# Study Guide: An Antibody Fv Against UPF0434 Protein PYK22_02866

Target, UPF0434 protein PYK22_02866: MAISKELLEILVCPLCKTKVELKPDGSGLKCAQCKRVYPIRDDIPVMLIDEAQIEDDQPQVSSGTAS
Starting antibody Fv, heavy and light chains, each numbered sequentially: VH: QVQLQQSGPDVVRPGVSVKISCKGSGYNITDYGNHWVKQSHAKSLEWIGVIILKFDILKYNQKFKGKAAITVDKSSSTAYLELARLTSEDSAIYYCASQKILEAMEYWGQGTSVTVSS VL: DIVLTQSPATLSVTPGDSVSLSCRASQTLADYLHWYQQKSHESPRLLIKYASTLESGIPSRFSGSGSGTDFTLSINSVETEDFGMYFCQQLDFITSTFGAGTKLELK

Co-folded model of the target and the binder:
């Protein structure tokens, strides 16, 4: 089952204390500030800093790429 | 005021099951995390699991999967812990505890002693 | 799986002593670490939430500190009613682990 909307409205990044957003593909909860993606296991968020992966939002153009 | 009242002690034989109740008052049981905690005679505390009806959450400690079953009866404001296929290692005090979401376990029942004897 | 290591296992003191109890986590918790007291024949009682926030009704001689992986519960001038077990707890939104506890006892 999907994470309830009510739960998504209260969850925060444990490091940044800012709201997390469900990724469009449902794979995790992303903090816009630190870019950590918290996993969802068995439809339950795992809100642990060491379990999160940092996912840079930038397209794969750090400099000079695709020019 | 939040109060949690647990069922009385059980002395049971190995291999049977037991069901412990935790009746809550002074709060809406659907809005709280309803946790169960085991305390062995060595005094250690082990988290068994939680049910939160508001968010449709039921989560167990891996150690207690297949041993414990947690349910809630909304109409009686009562949480239950069922323990299956009891052995002497299941002899312990079992606590219910209530967590306001995103808080700690603020409220605890008085504990229920389970003794498994042959 | 998170492991909480409490030390010492037993702390023998005289009323009036000041003491510190340690809890070390196997993972970074930020401030999601709580402390409970359990007196003989009683249920656990919440003392401190979020590493350092004193629960309403708890005497001010109790304080908590630390973040990340290293946490401390301090009792300034122990009183006779303070003897008992002290547990730290990690609570990840809803999942939980407890430390093995520290027994505070009369010397």
């Amino acid at each position: 089952m999907a994470i309830s909307k009510e739960l998504l409205e209260i969850l925060v990044c444990p490091l940044c204390k800012t709201k997390v957003e469900l990724k469009p593909d449902g794979s995790g909860l992303k903090c816009a500030q630190c870019k950590r993606v918290y996993p969802i296991r068995d439809d339950i968020p795992v809100m642990l800093i060491d379990e999160a992966q940092i996912e840079d939002d930038q397209p794969q153009v750090s400099s000079g790429t695709a020019s | 005021q939040v109060q949690l009242q647990q069922s009385g002690p059980d002395v049971v034989r190995p291999g049977v099951s037991v069901k412990i109740s935790c009746k809550g008052s002074g709060y809406n049981i659907t809005d709280y995390g309803n946790h169960w905690v085991k305390q062995s005679h060595a005094k250690s505390l082990e988290w068994i699991g939680v049910i939160i009806l508001k968010f449709d959450i039921l989560k167990y400690n891996q150690k207690f999967k297949g041993k414990a079953a947690i349910t809630v009866d909304k109409s009686s404001s009562t949480a239950y812990l069922e323990l299956a296929r009891l052995t002497s290692e299941d002899s312990a005090i079992y606590y219910c505890a209530s967590q306001k979401i995103l808080e700690a376990m603020e409220y605890w029942g008085q504990g229920t002693s389970v003794t498994v004897s042959s | 799986d998170i492991v909480l290591t409490q030390s010492p296992a037993t702390l023998s003191v005289t009323p009036g002593d000041s003491v510190s109890l340690s809890c070390r986590a196997s993972q970074t918790l930020a401030d999601y670490l709580h402390w409970y007291q359990q007196k003989s024949h009683e249920s656990p009682r919440l003392l401190i939430k979020y590493a350092s926030t004193l629960e309403s009704g708890i005497p001010s001689r109790f304080s908590g500190s630390g973040s990340g992986t290293d946490f401390t519960l301090s009792i300034n001038s122990v009183e006779t009613e303070d003897f008992g077990m002290y547990f730290c707890q990690q609570l990840d939104f809803i999942t939980s682990t407890f430390g093995a506890g520290t027994k505070l006892e009369l010397k």

Every structure and every verdict on binding here is computed; nothing was measured in a laboratory.

## 1. Light D31Q

Q: In the starting design, light Asp31 in CDR-L1 forms a salt bridge with target Lys17. The mutation D31Q swaps the acid for a neutral amide of similar shape. How does the variant compare with the start?

A: The model predicts a large loss, so the starting design remains the best design so far. No reliable pose comes back for the variant, leaving no new contacts to read. A likely reason is charge: Gln is polar but cannot form a salt bridge with Lys17.

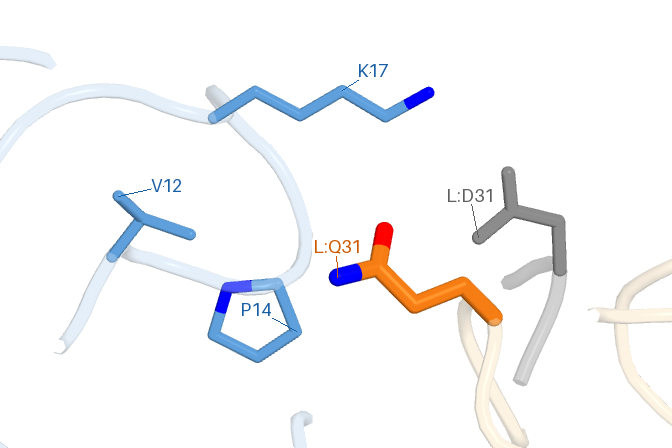
Light D31Q, with the old side chain in gray, the new one in orange and target residues Val12, Pro14 and Lys17 in blue. Only one of the repeated predictions is pictured each time, with dashes for its possible hydrogen bonds; the text follows the consensus of the predictions, so the two can differ.

## 2. Light D92I

Q: Light Asp92 in CDR-L3 lies against target Met47 and Leu48, and its side chain hydrogen-bonds to the backbone of Met47. The mutation D92I gives up that bond for a greasy side chain. Is the trade good or bad?

A: It is predicted to be beneficial, and the variant becomes the best design so far. Ile92 keeps Met47 and Leu48 and adds Pro14. Nearby, light Tyr32 now also rests on Lys17, while light Thr28 loses its hydrogen bonds to Asp50 and light Ile94 loses its firm contact with Ile44. The predicted gain probably reflects a nonpolar side chain suiting nonpolar neighbors better than a charged one.

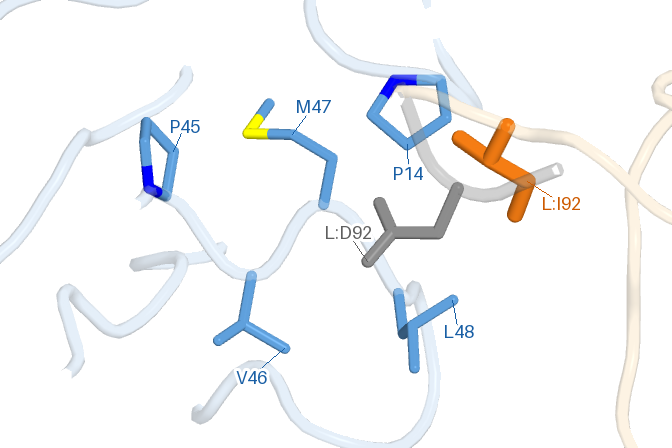
Light D92I beside target residues Pro14, Pro45, Val46, Met47 and Leu48.

## 3. Heavy Y32F and heavy L102K

Q: Two mutations arrive together. Heavy Tyr32 in CDR-H1 has no steady contact with the target, and Y32F removes its hydroxyl. Heavy Leu102 in CDR-H3 touches target Ile10, and L102K puts a positive charge there. What happens to predicted binding?

A: The predicted effect is neutral, and the best design so far is kept without these changes. Phe32 still makes no steady contact, and Lys102 still rests on Ile10. Lys has a long carbon chain below its charge, which may be why that contact survives.

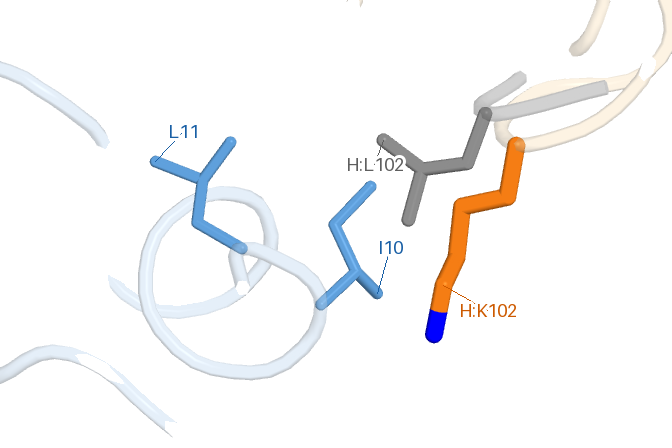
Heavy L102K beside target residues Ile10 and Leu11.

## 4. Heavy F55V and light I94R

Q: Heavy Phe55 in CDR-H2 covers target Glu6, Leu7 and Ile10. F55V replaces its ring with a small branched side chain. In the same variant, I94R places a long, charged side chain at light position 94 in CDR-L3, where Ile has only a marginal contact with target Ile44. Does the pair help or hurt?

A: This variant is much less likely to bind, by the model, and is set aside. The prediction offers no dependable pose, so its contacts cannot be compared. Lost bulk at 55 or a charge near Ile44 could each be to blame, and the pair does not separate them.

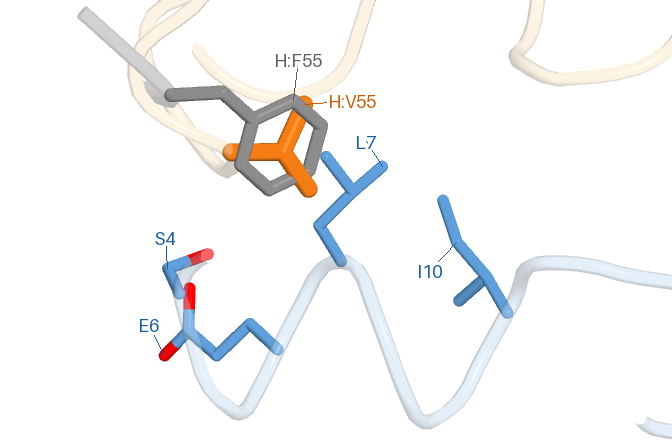
Heavy F55V beside target residues Ser4, Glu6, Leu7 and Ile10.

## 5. Light Q27N

Q: Light Gln27 in CDR-L1 sits against target Asp50. The mutation Q27N keeps the amide but shortens the side chain. Does the length matter?

A: Hardly at all: the change is predicted to be neutral, and the best design so far is unchanged. Asn27 stays against Asp50 and gains a hydrogen bond to it, while heavy Ile57 picks up Ile44. Both residues carry the same polar group, which probably explains why either is tolerated.

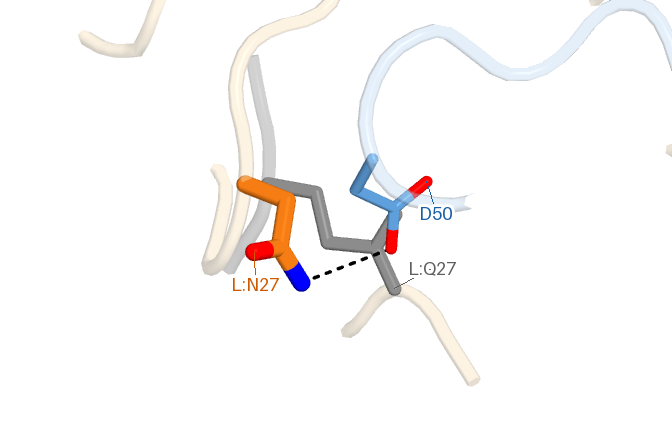
Light Q27N beside target residue Asp50.

## 6. Heavy F55L and light Y32V

Q: Heavy Phe55 again covers Glu6, Leu7 and Ile10, and F55L keeps it greasy but removes the ring. Alongside it, Y32V changes light Tyr32 in CDR-L1, which touches target Pro14 and Lys17 and hydrogen-bonds to Lys17. What does the pair do?

A: It brings a predicted loss, and neither mutation is carried forward. Leu55 holds Glu6 and Leu7 but not Ile10, and Val32 keeps only a faint touch on Pro14 and Lys17. Light Thr28 regains hydrogen bonds to Asp50, yet heavy Lys59 loses Ile44 and light Ile92 loses Pro14. Val has neither ring nor hydroxyl, a plausible handicap, but this variant cannot divide the blame.

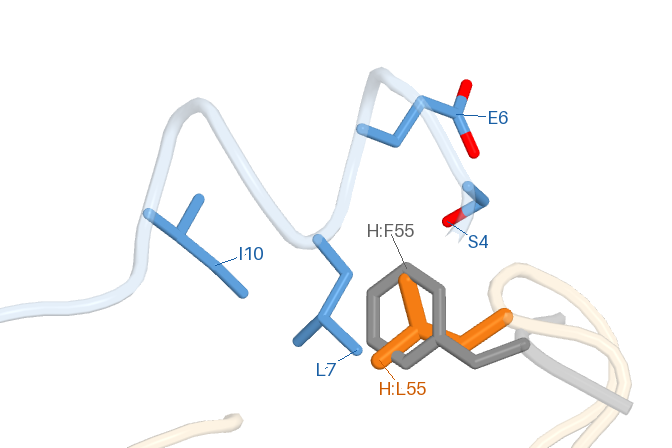
Heavy F55L, made together with light Y32V, beside target residues Ser4, Glu6, Leu7 and Ile10.

## 7. Heavy F55L alone

Q: Now F55L is made by itself, with light Tyr32 intact. Phe55 starts from the same contacts with Glu6, Leu7 and Ile10. How does the single mutation fare?

A: On its own it is predicted to be deleterious, and the best design so far stands. Leu55 again keeps Glu6 and Leu7 and loses Ile10, while the backbone of light Thr28 gains a hydrogen bond to Asp50. Leu is greasy but lacks the broad aromatic face of Phe, which likely accounts for the predicted loss.

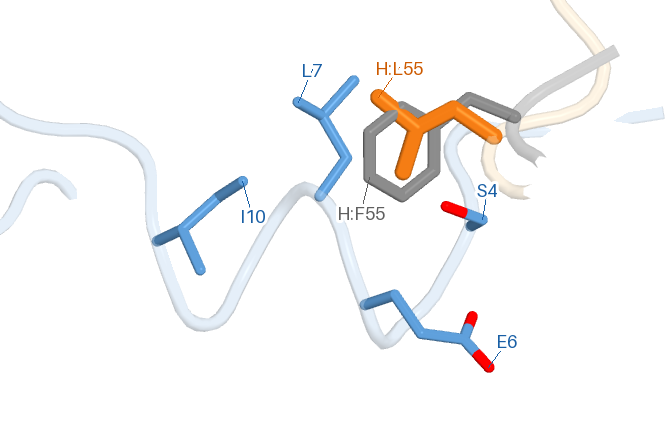
Heavy F55L as a single mutation beside target residues Ser4, Glu6, Leu7 and Ile10.

## 8. Heavy I101A and light F93L

Q: Heavy Ile101 in CDR-H3 touches target Ile10, and I101A trims it to a stub. Light Phe93 in CDR-L3 meets target Leu7, Leu11, Pro45 and Met47, and F93L removes its ring. Is the variant predicted to be better or worse?

A: The predicted effect is negative, so both mutations are dropped. Ala101 has no steady contact, and Leu93 keeps only Leu11 and Pro45. Contacts regained by light Thr28 and Ile94 do not offset this. Both replacements are smaller, so reduced nonpolar contact is a fair inference, though the share of each is unknown.

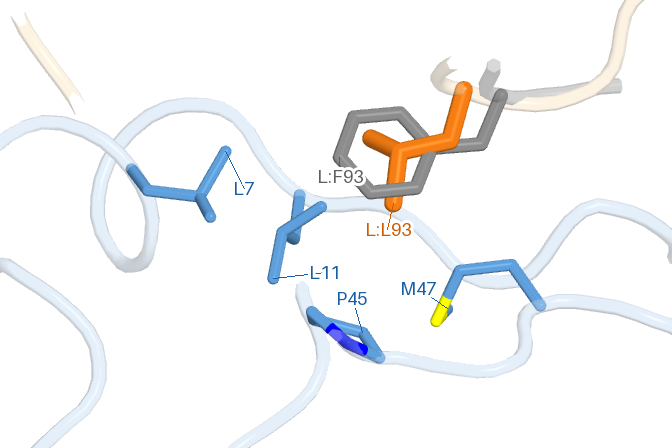
Light F93L beside target residues Leu7, Leu11, Pro45 and Met47.

## 9. Heavy F55D and light F93Y

Q: Both large aromatic contacts change at once. F55D puts an acid where heavy Phe55 meets Glu6, Leu7 and Ile10, and F93Y adds a hydroxyl to light Phe93 among Leu7, Leu11, Pro45 and Met47. What does the model expect?

A: It expects a severe loss, and the best design so far is retained. No trustworthy pose emerges. An acid beside target Glu6 sets like charges together, which may be part of the problem, but the contribution of F93Y remains unresolved.

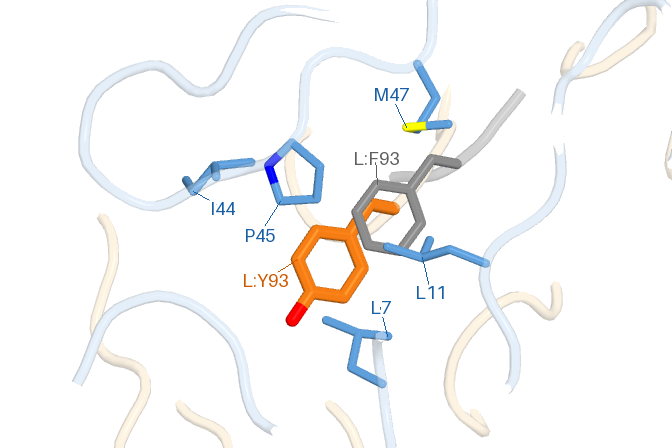
Light F93Y beside target residues Leu7, Leu11, Ile44, Pro45 and Met47.

## 10. Heavy G33F and light Q90M

Q: Heavy Gly33 in CDR-H1 and light Gln90 in CDR-L3 both lack steady contact with the target. G33F and Q90M make each larger and greasier. Can such positions matter?

A: By the model they can: the pair is more likely to bind and becomes the best design so far. Neither new residue steadily touches the target. Instead, light Ile94 regains Ile44 and light Thr95 gains Leu48. The contacts do not show how the mutations produce this, or which one matters.

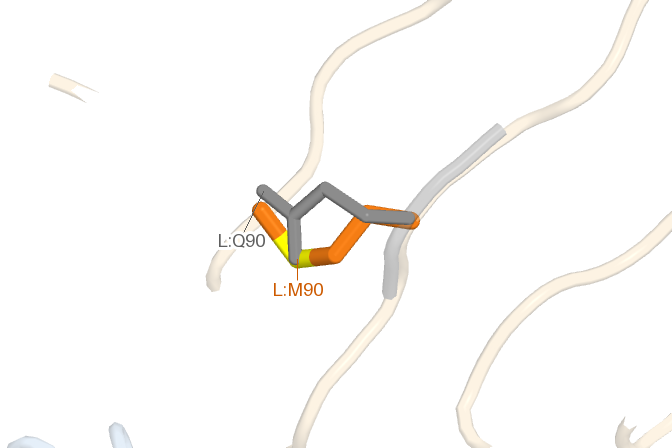
Light Q90M, with no target residue close enough to be drawn.

## 11. Heavy L58P and light I92L

Q: Heavy Leu58 in CDR-H2 only grazes target Ile44, and L58P introduces a rigid proline. Light Ile92, gained earlier, touches Pro14, Met47 and Leu48, and I92L merely rearranges its carbons. What follows?

A: A large predicted loss follows, and Leu58 and Ile92 stay. The whole pose shifts: Pro58 has no steady contact, Leu92 loses Pro14, and heavy Phe55 loses Ile10, although heavy Phe33 now reaches Ile10. Proline restricts the backbone, a possible cause, but the effect of I92L cannot be isolated.

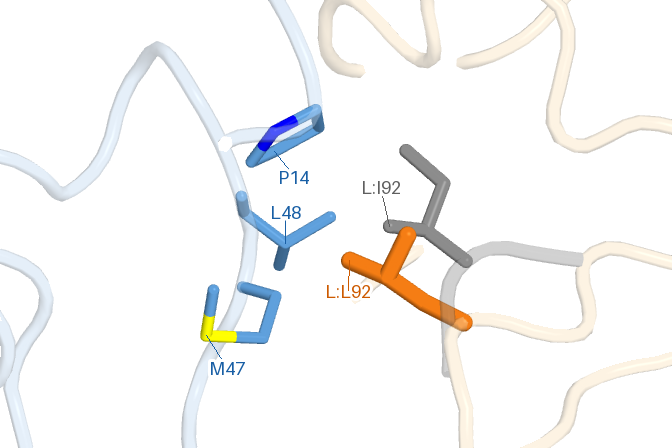
Light I92L beside target residues Pro14, Met47 and Leu48.

## 12. Heavy F55N

Q: Heavy Phe55 still covers Glu6, Leu7 and Ile10. F55N, made alone, substitutes a small polar amide. Could a polar side chain serve here?

A: Not according to the prediction, which is a loss; Phe55 is kept. Asn55 finds a hydrogen bond to target Ser4 but gives up all three original contacts. Heavy Ile57 gains Ile44 as light Ile94 loses it. One polar bond probably does not repay the lost nonpolar contact.

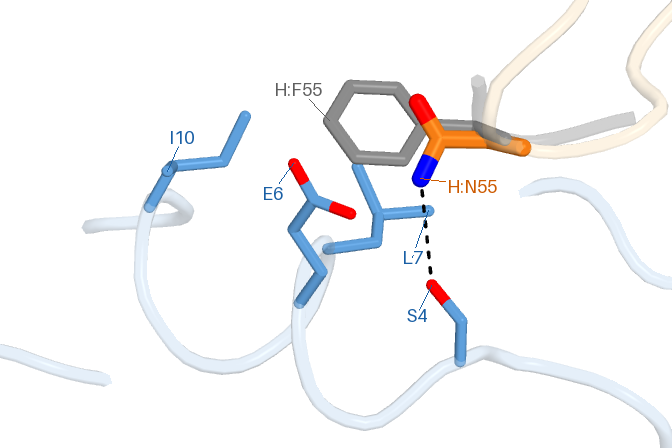
Heavy F55N beside target residues Ser4, Glu6, Leu7 and Ile10.

## 13. Heavy F55L and light Y32L

Q: F55L returns, now with Y32L. Light Tyr32 touches Pro14 and Lys17 and hydrogen-bonds to Lys17; Leu is greasy but cannot make that bond with its side chain. How does the pair fare?

A: It is much less likely to bind, by the model, and is not adopted. Leu55 loses Ile10 once more, and Leu32 keeps Pro14 but loses Lys17. Heavy Lys59 and light Thr95 also lose their contacts. The missing hydroxyl may hurt, but F55L was already unfavorable alone, so Y32L's share is uncertain.

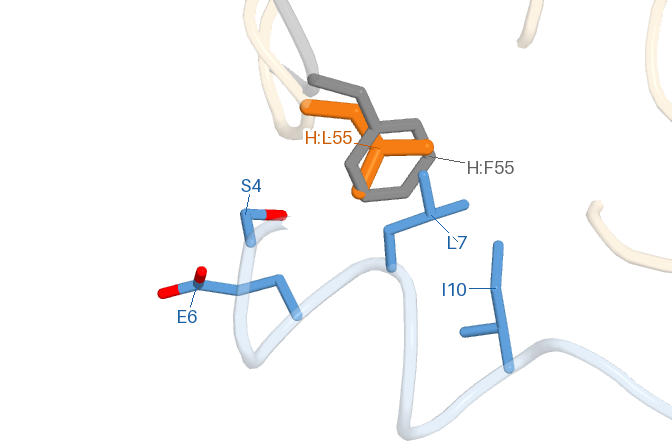
Heavy F55L, made together with light Y32L, beside target residues Ser4, Glu6, Leu7 and Ile10.

## 14. Light A30Y

Q: Light Ala30 in CDR-L1 barely reaches target Pro14 and Ile49. A30Y fills the spot with a large aromatic ring. Does a bigger side chain improve the prediction?

A: No, the predicted effect is strongly negative, and Ala30 remains. Tyr30 does touch Leu15 and Ile49, and light Gln27 gains a hydrogen bond to Asp50. Yet light Thr28 loses Ile49 and light Ile94 loses Ile44, so the bulky ring may be displacing its neighbors.

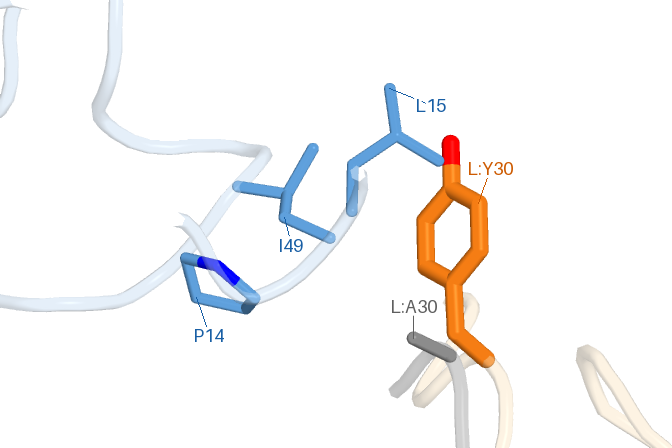
Light A30Y beside target residues Pro14, Leu15 and Ile49.

## 15. Light Y32F and light F93D

Q: Y32F strips the hydroxyl from light Tyr32, which touches Pro14 and Lys17 and hydrogen-bonds to Lys17. F93D puts an acid in place of light Phe93, among Leu7, Leu11, Pro45 and Met47. What is the result?

A: The pair is predicted to be highly deleterious and goes no further. Phe32 touches Val12, Pro14 and Lys17 without the hydrogen bond; Asp93 keeps only Leu11 and Met47. Light Ile92 loses Met47 and Leu48. A charge among nonpolar residues is a likely culprit, though Y32F may contribute.

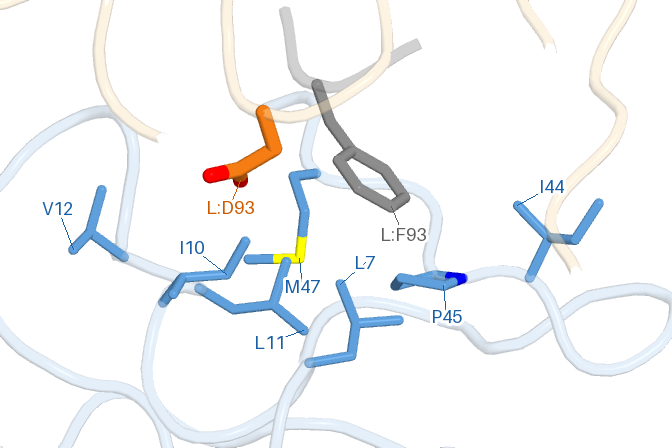
Light F93D beside target residues Leu7, Ile10, Leu11, Val12, Ile44, Pro45 and Met47.

## 16. Light T28N and light I94V

Q: Light Thr28 in CDR-L1 touches target Ile49, and T28N makes it an amide. Light Ile94 touches Ile44, and I94V trims one carbon. Does the variant gain or lose?

A: A predicted gain makes it the best design so far. The backbone of Asn28 hydrogen-bonds to Asp50, while Val94 only skims Ile44. The new bond may help, but the two mutations were not separated.

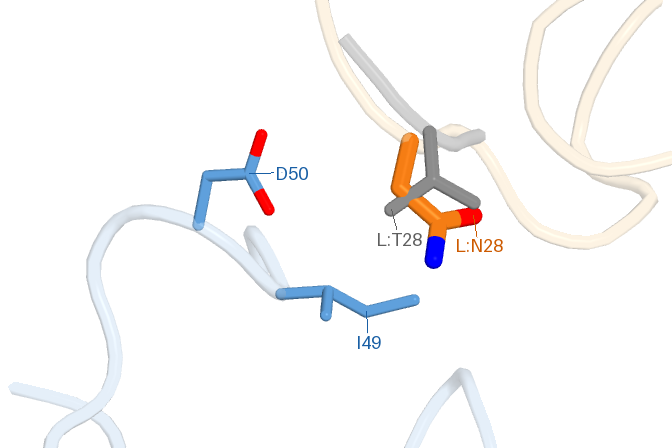
Light T28N beside target residues Ile49 and Asp50.

## 17. Light Y50V

Q: Light Tyr50 in CDR-L2 has no steady contact with the target. Y50V replaces it with a much smaller side chain. Is anything lost?

A: Very little, by the model: the effect is neutral, and Tyr50 stays. Val50 makes no steady contact either, and although heavy Lys59 loses Ile44, the prediction barely moves. A position without steady target contact plausibly tolerates such a change.

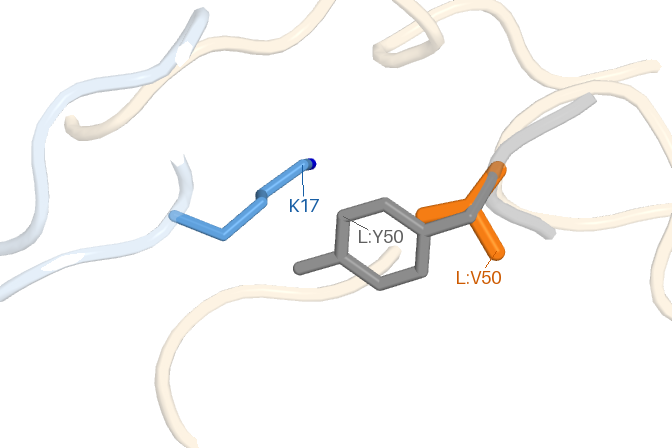
Light Y50V beside target residue Lys17.

## The design that comes out ahead

The overall best is the variant from section 16. It carries light D92I, heavy G33F, light Q90M, light T28N and light I94V, and its predicted improvement over the start is large.

Final design, heavy and light chains: VH: QVQLQQSGPDVVRPGVSVKISCKGSGYNITDYFNHWVKQSHAKSLEWIGVIILKFDILKYNQKFKGKAAITVDKSSSTAYLELARLTSEDSAIYYCASQKILEAMEYWGQGTSVTVSS VL: DIVLTQSPATLSVTPGDSVSLSCRASQNLADYLHWYQQKSHESPRLLIKYASTLESGIPSRFSGSGSGTDFTLSINSVETEDFGMYFCQMLIFVTSTFGAGTKLELK

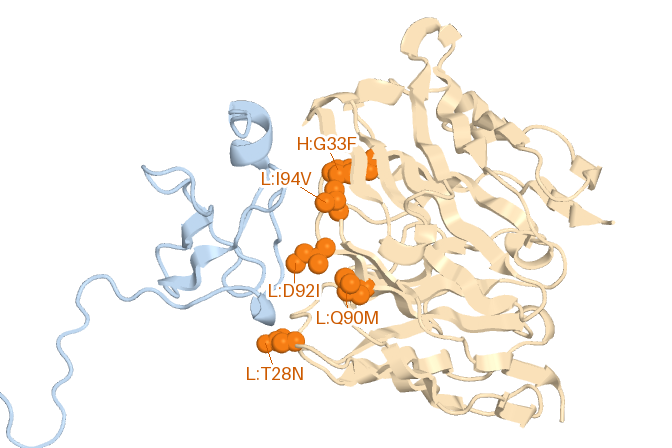
The whole final complex, with the target in pale blue, the binder in pale orange and the side chains that differ from the start as orange spheres.

## What this target wants from a binder

The predictions favor a large aromatic at heavy 55, over Glu6, Leu7 and Ile10: Leu and Asn each lose when tried alone. Light 93, facing Leu7, Leu11, Pro45 and Met47, also appears to want Phe, though every replacement there came with another mutation. Light 31 should stay acidic to pair with Lys17. Tyr at light 32 looks valuable for Pro14 and Lys17, again without an isolated test.

At light 92, Ile is favored over Asp beside Met47 and Leu48; Leu remains unsettled. Light 27 accepts either amide near Asp50, and light 30 looks best left small. A predicted gain also came with paired changes at heavy 33 and light 90, which lack direct contact, so positions behind the interface deserve attention. The predictions advise against losing the charge at light 31, putting acids among the nonpolar contacts, or assuming that a bigger side chain touching more of the target will improve predicted binding.